# Minibinder design against an HTH arsR-type domain-containing protein

The target was a bacterial HTH arsR-type domain-containing protein.

Target sequence: MQMAHNGTMSPEALILVAARFKVLAEPTRLQILQLLRNGEASVNELTEAVASTQPNVSKHLRVLQEADLVARRQDGNNVFYSIADKTVFKLCDVVCGSLKNKFEEQAAIFA

Starting binder sequence: PPLTPAEQRRKEVKYRAFQIGSEGAAALKEAGIDDPAVLRRANRAMRKLLVEHMLEGSKPSDAEMREALRAEGFSEEQIDLVVAKVLEALARLQ

Computed backbone of the complex, before any changes:
């Protein structure tokens, strides 16, 4: 599928890109991704760090897995999740960098 | 219902402690230790210690971090790697 030509995205590509942003437009899912950035974690470990219920964390992990952002691995009675698509962090880093620059410009006004 | 300020503070501390512990464990992975169970054990040891101190507004000492990792059976070389990375991560937070 060709997503873009000369910087112009097809209508079909726009639908797919919007769907990816919808998956990322949830603070809890962004927190889960950040916690998994450097390695795998169990649902219990993620639940402790996100201050949410285990069913809710599991629901978000399913959404992330269906979007191919995380991978699931079962080891006996334990289930672990890890990052399946590291490019998501390039997007997050760009957005965070842009927001940080905006705040630094605004903060300089109030110094 | 929205979280109280105290609940929000605990959530933020737990989140940060997990990230710092994970960075510490990643130092072992960079050094060639890729057993997920070993990496999770290092993260858990650091995360528990960090949560205890950060909820009180402090940070663990070098000695406390080393003893926690020693109790988990890590070598002094492994401990050096993890502690160095955790200290770097703590410095970046403030």
């Amino acid at each position: 599928m060709q997503m873009a030509h000369n910087g112009t995205m097809s209508p079909e590509a726009l639908i797919l890109v919007a769907a990816r942003f919808k998956v990322l437009a949830e603070p809890t899912r962004l927190q889960i991704l950040q916690l998994l950035r450097n390695g795998e974690a169990s649902v219990n470990e993620l639940t402790e760090a996100v201050a949410s219920t285990q069913p809710n964390v599991s629901k978000h992990l399913r959404v992330l897995q269906e979007a191919d952002l995380v991978a699931r691995r079962q080891d006996g009675n334990n289930v672990f999740y890890s990052i399946a698509d590291k490019t998501v962090f390039k997007l997050c880093d760009v957005v965070c960098g842009s927001l940080k620059n905006k705040f630094e410009e605004q903060a300089a006004i109030f110094a | 219902p929205p979280l109280t300020p105290a609940e929000q503070r605990r959530k933020e501390v737990k989140y940060r402690a997990f990230q710092i512990g994970s960075e510490g464990a990643a130092a072992l992975k960079e050094a060639g230790i890729d057993d997920p169970a070993v990496l999770r054990r290092a993260n858990r040891a650091m995360r528990k210690l960090l949560v205890e101190h950060m909820l009180e507004g402090s940070k663990p000492s070098d000695a406390e971090m080393r003893e926690a990792l020693r109790a988990e059976g890590f070598s002094e070389e492994q401990i050096d790697l993890v502690v160095a990375k955790v200290l770097e991560a703590l410095a970046r937070l403030q």

All structures and binding effects described here were computed, not measured.

## Helix 1 along the target's helices

The first variant combined Y15->I and E23->N in binder helix 1. In the starting design, the initial baseline, Y15 lay against target Q31 and L35, while E23 grazed target N38. Predicted affinity decreased sharply. The complex could not be modelled reliably, leaving no contacts to interpret, though losing the aromatic ring was a plausible cause.

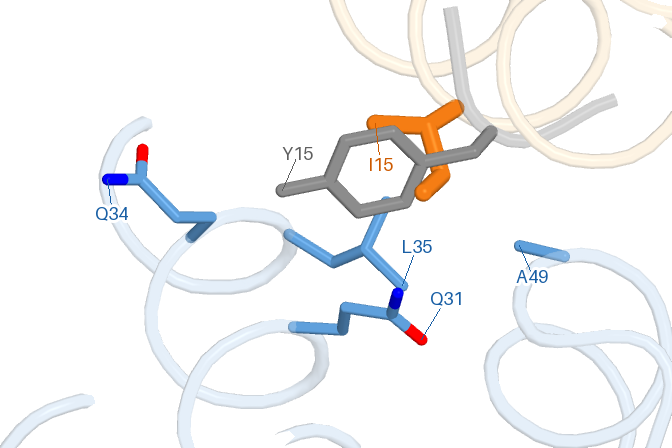
Y15->I near target Q31, Q34, L35 and A49, with the old side chain gray, the new one orange and target residues blue. Only one of the repeated predictions is pictured each time, with dashes for its possible hydrogen bonds; the text goes by what most predictions agree on, which may be fewer bonds.

K11->R and S22->N changed a lysine resting on target A51 and a serine just reaching target L35, N38 and G39. This variant ranked lower. R11 still met target A51, and N22 hydrogen-bonded to the backbone of target L35 and leaned on N38. However, binder R44 lost its salt bridge to target E45, which may have outweighed the gain.

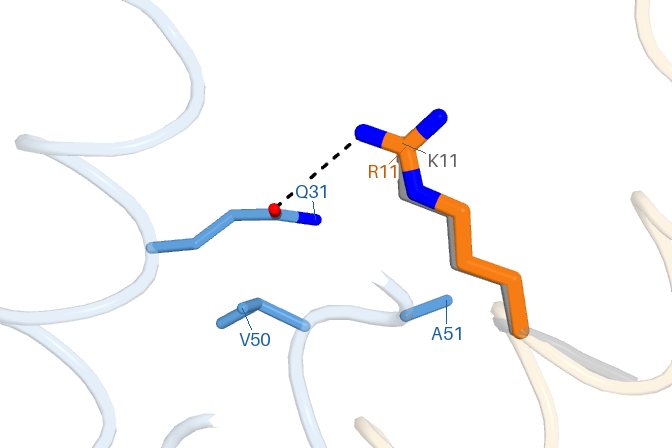
K11->R beside target Q31, V50 and A51.

## Helix 2 and the target's glutamates

N43->R replaced a helix 2 asparagine that had no lasting contact with the target. The mutation was predicted to improve binding and entered the baseline. R43 formed a salt bridge with target E45 and a hydrogen bond to the backbone of target E40. Binder R44 gave up its own bridge to E45, while binder R47 gained one to target E48. The long, cationic side chain probably reached an acidic surface that asparagine could not.

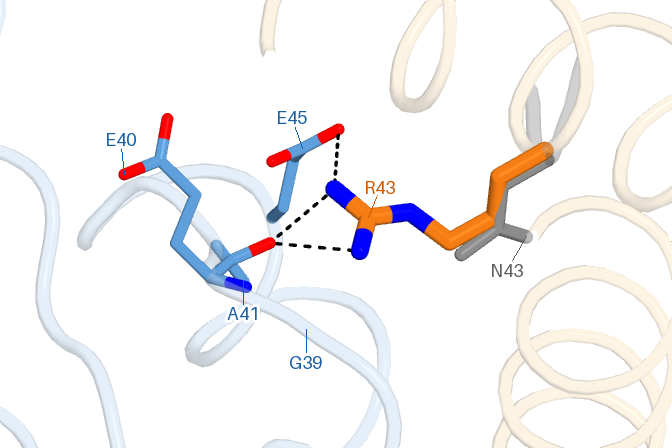
N43->R with target G39, E40, A41 and E45.

## The patch around target L35

Y15->E put a carboxylate in place of the ring covering target Q31 and L35. It ranked far below the baseline. E15 hydrogen-bonded to target Q31 but no longer covered L35, suggesting that a polar bond was poor compensation for burying a leucine.

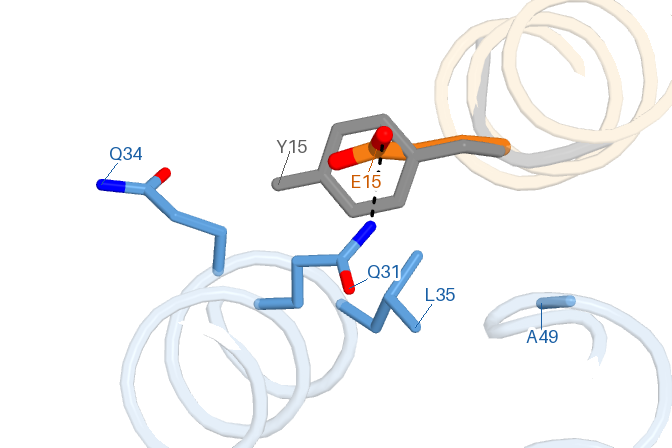
Y15->E facing target Q31, Q34, L35 and A49.

Next came Q19->L and K29->R in helix 1, where Q19 only brushed target Q34 and L35 and K29 had no stable partner. Predicted affinity increased, and both mutations were kept. L19 settled against target Q34 and L35, and R29 donated a hydrogen bond to the backbone of target N38. Either the nonpolar packing or the new bond could have been responsible.

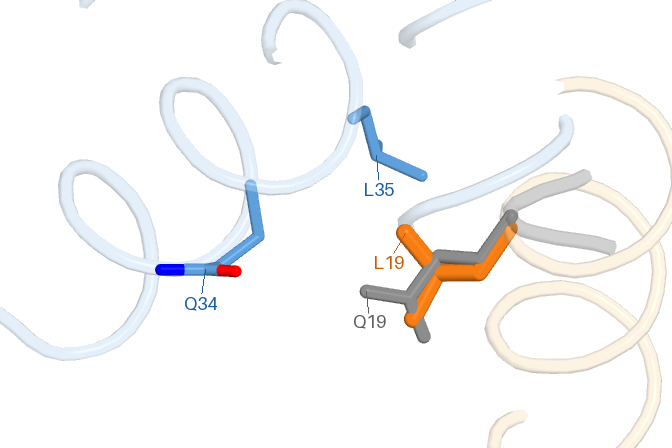
Q19->L next to target Q34 and L35.

Y15->G removed the side chain lying on target Q31 and L35, and the accompanying S22->N enlarged a serine at the fringe of target L35 and N38. Together they were predicted to impair binding severely. G15 hardly reached target L35 and A49, although N22 repeated its earlier contacts and binder K14 settled on target E48. The missing ring probably mattered, and glycine may also have destabilized the helix.

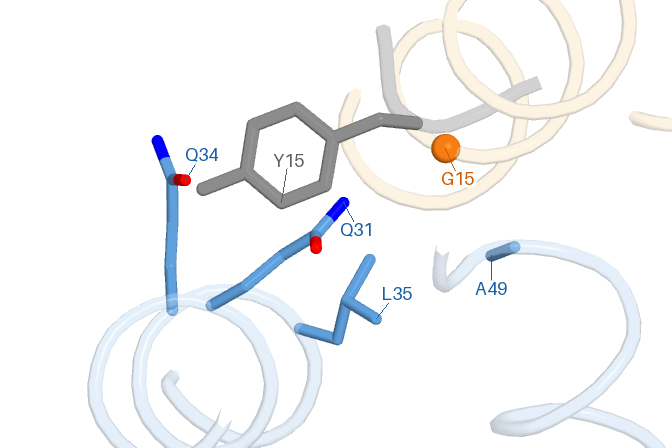
Y15->G opposite target Q31, Q34, L35 and A49.

## The target's N38 to A41 loop and its flanks

E23->S was paired with R40->N. Binder E23 skimmed target N38, whereas R40, on helix 2, formed a salt bridge with target E40 and lay against F80, close to the like-charged target R73. The variant ranked much lower. S23 stayed peripheral, and N40 made just a hydrogen bond to target E40. Binder R43 lost its backbone bond to that residue, though binder R44 regained target E45. Losing arginine's charge and reach seemed the likelier cause.

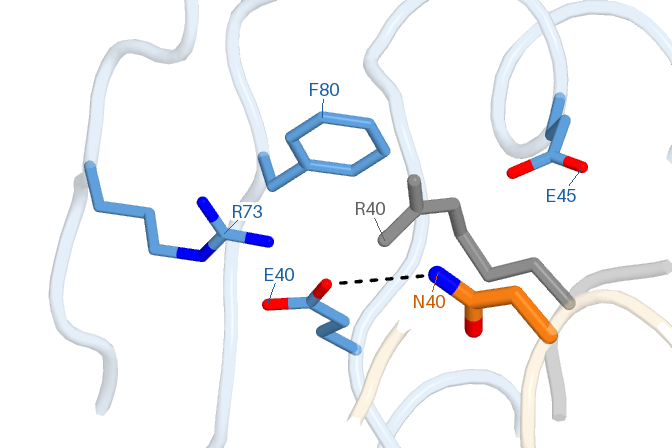
R40->N among target E40, E45, R73 and F80.

L19->F and S22->H introduced rings where leucine had rested on target Q34 and L35 and serine had lightly touched target L35 and N38. A large decrease in predicted affinity followed. No trustworthy binding arrangement emerged, so crowding by the larger side chains was only a guess.

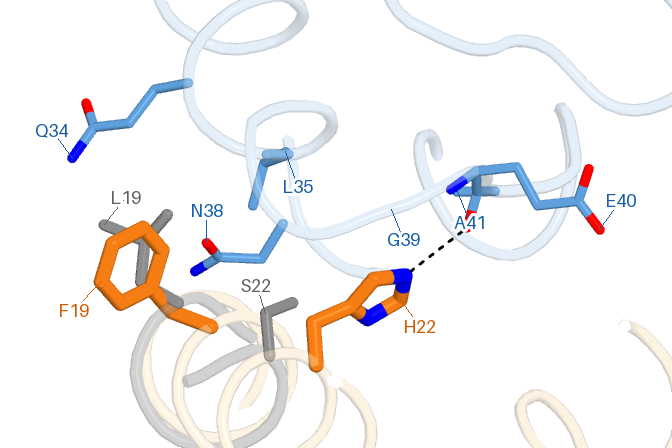
L19->F and S22->H near target Q34, L35 and N38 to A41.

L19->Q and R43->N restored two starting residues, replacing the leucine on target Q34 and L35 and the arginine bonded to target E40 and E45. The pair was predicted to impair binding. Q19 touched its neighbours only faintly and N43 disengaged, while binder R47 switched from target E48 to E45. New packing of binder L3 on target A51 and binder K14 on target E48 apparently did not make up the loss.

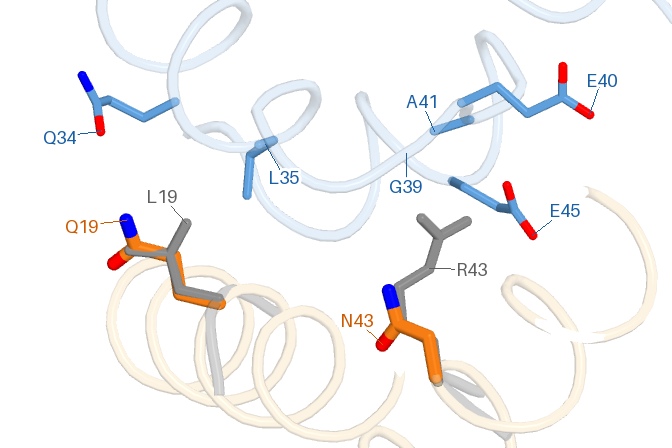
L19->Q and R43->N with target Q34, L35, E40 and E45.

## Around target E48 and A49

K14->N altered a helix 1 lysine that glanced off target E48 and A49, and L39->F altered a helix 2 leucine with no persistent target contact. This variant ranked higher and became the baseline. N14 fitted against target E48 and A49, and F39 lay over target N38 and G39. Binder L3, Y15 and R40 also gained packing against target A51, A49 and E40, respectively. A flat ring can cover the exposed backbone at a glycine, which may have helped, but neither mutation was tested alone.

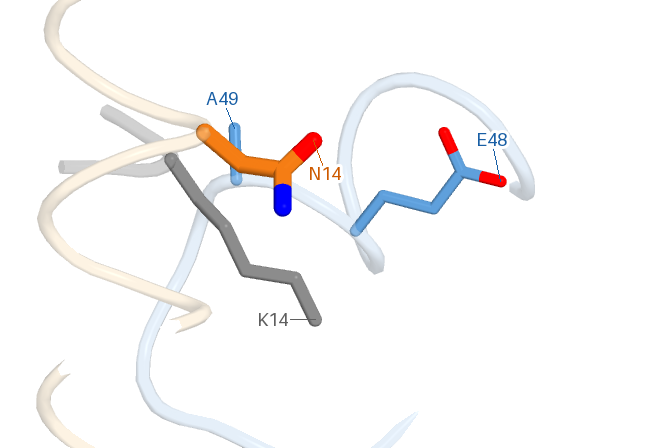
K14->N beside target E48 and A49.

R47->P replaced the helix 2 arginine paired with target E48. Predicted affinity decreased. P47 made no sustained contact, and binder F18 came away from target A41. The lost salt bridge and proline's tendency to distort helices could each have contributed.

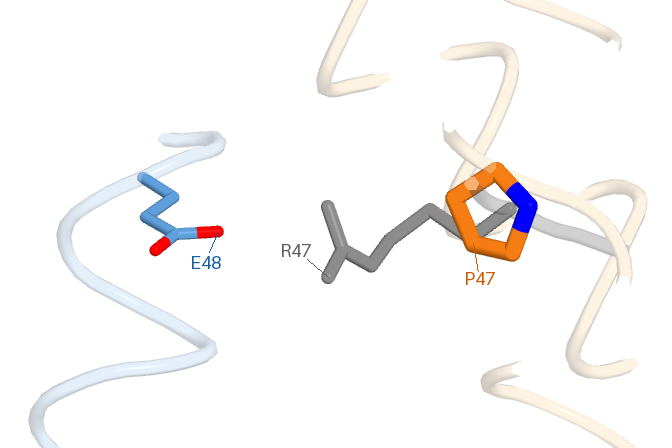
R47->P near target E48.

Y15->L exchanged the tyrosine, by then spanning target Q31, L35 and A49, for a smaller hydrophobe. It ranked below the baseline. L15 met the same residues, and binder N14 even gained a hydrogen bond to the backbone of target E48. The contacts alone did not explain the drop; perhaps the broader ring filled the site better.

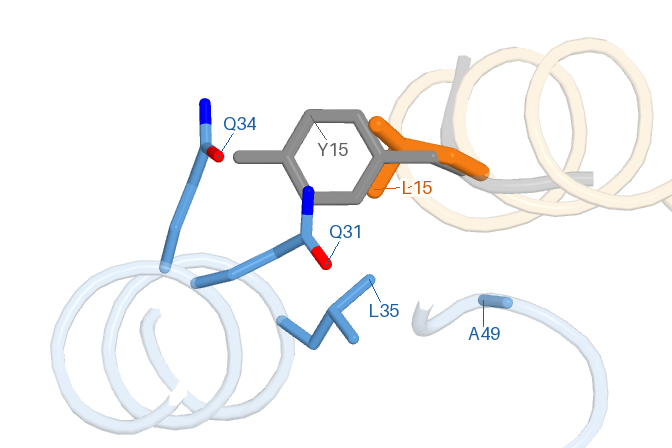
Y15->L against target Q31, Q34, L35 and A49.

A26->Q and R47->F changed a helix 1 alanine sitting on target N38 and the arginine bridging to target E48. Predicted affinity was essentially unchanged, and the baseline was retained. Q26 stayed on target N38, while F47 scarcely reached target E48. Binder N14 again bonded to the E48 backbone, but binder Y15 and F18 lost target A49 and A41, respectively. Unless Q26 compensated, the R47 salt bridge was dispensable, which would point to helix distortion as proline's problem.

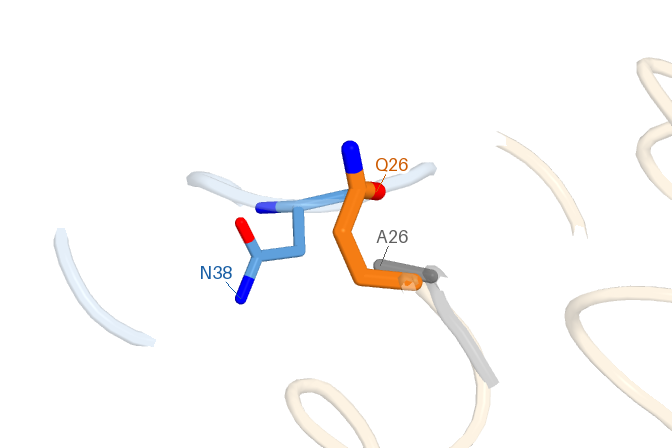
A26->Q alongside target N38.

## The target's E40, F80 and L35 surfaces

L19->W came with R40->K. The leucine had contacted target Q34 and L35, and the arginine target E40 and F80. This combination was predicted to impair binding greatly. W19 made only glancing contact, whereas K40 kept arginine's partners, salt bridge included. Binder E23 gained a hydrogen bond to target N38, and binder K11 lost its packing on target V50. Tryptophan may have fitted poorly, or lysine may have been an imperfect substitute for the flat guanidinium group.

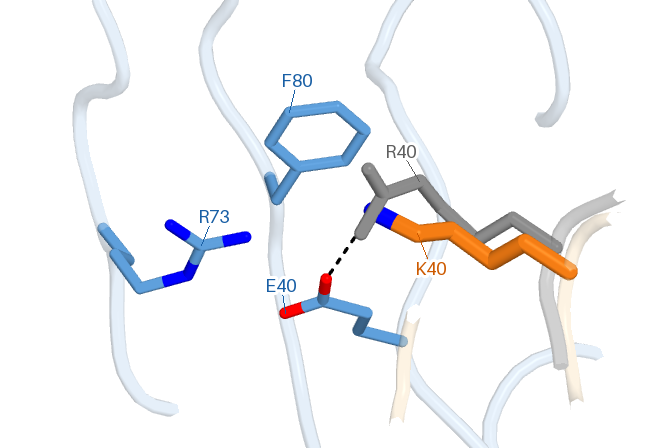
R40->K with target E40, R73 and F80.

R40->Y, on its own, replaced the arginine that paired with target E40 and rested on F80 near R73. Predicted affinity decreased steeply. Y40 left those residues to lean on and hydrogen-bond with target E45. Arginine's salt bridge and packing thus appeared to be worth more than any relief from repulsion by target R73.

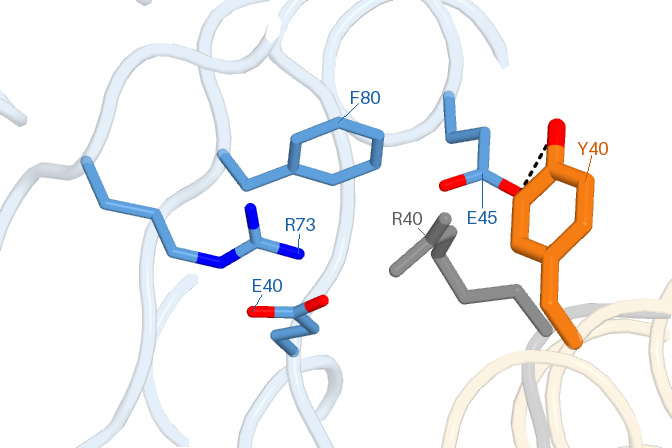
R40->Y amid target E40, E45, R73 and F80.

Y15->G and L19->H changed the tyrosine on target Q31, L35 and A49 and the leucine on target Q34 and L35. The variant ranked lower. H19 preserved leucine's contacts, but G15 was almost out of reach of the target, and binder N14 lost target A49. Uncovering the nonpolar patch was again the likely cost, though the contacts did not show why it was milder than in the earlier glycine variant.

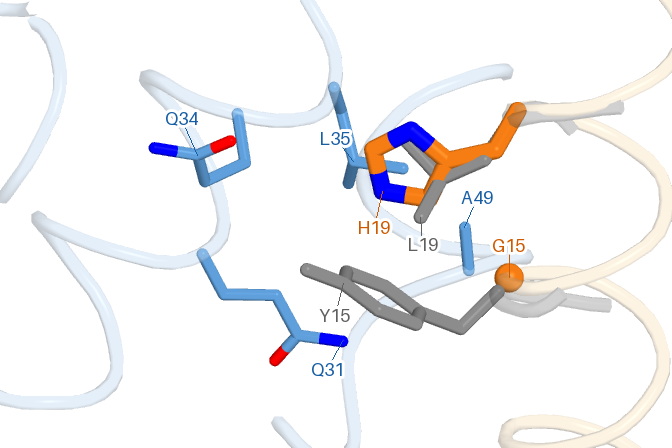
Y15->G and L19->H facing target Q31, Q34, L35 and A49.

## The whole interface

The best design carried K14->N, Q19->L, K29->R, L39->F and N43->R. It ranked far higher than the start, with a confidently predicted interface.

Final binder sequence: PPLTPAEQRRKEVNYRAFLIGSEGAAALREAGIDDPAVFRRARRAMRKLLVEHMLEGSKPSDAEMREALRAEGFSEEQIDLVVAKVLEALARLQ

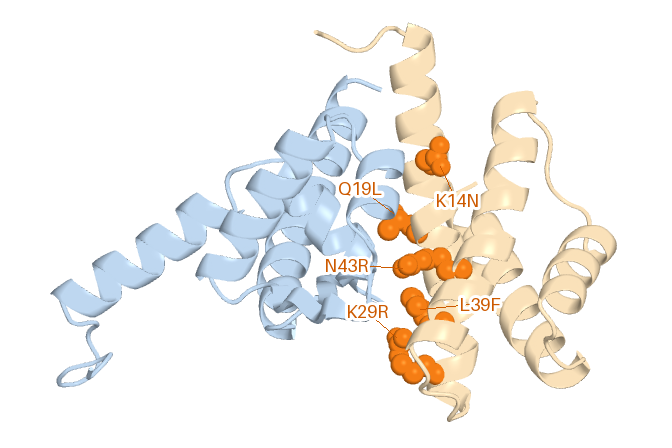
The final complex, with the target pale blue, the binder pale orange and side chains that differ from the start as orange spheres.

On binder helix 1, the predictions favored nonpolar cover for target L35 and its neighbours: tyrosine at 15, leucine at 19 and, between them, F18, which was never varied. On helix 2 they favored arginine at 40, against target E40 and F80, and at 43, reaching target E45 and the E40 backbone. N43->R was the only gain traced to a single mutation. Binder R29 and F39 on the target's N38 loop, and binder N14 by target E48 and A49, belonged to favorable pairs, as did L19.

The predictions disfavored smaller or charged replacements for binder Y15, every tested replacement of R40, and proline at 47, a position that otherwise looked tolerant. Variants with rings at 19 or larger residues at 22 also ranked lower, although always with a second mutation present. A new hydrogen bond generally did not rescue predicted affinity once the packing at 15 or the arginine at 40 was gone.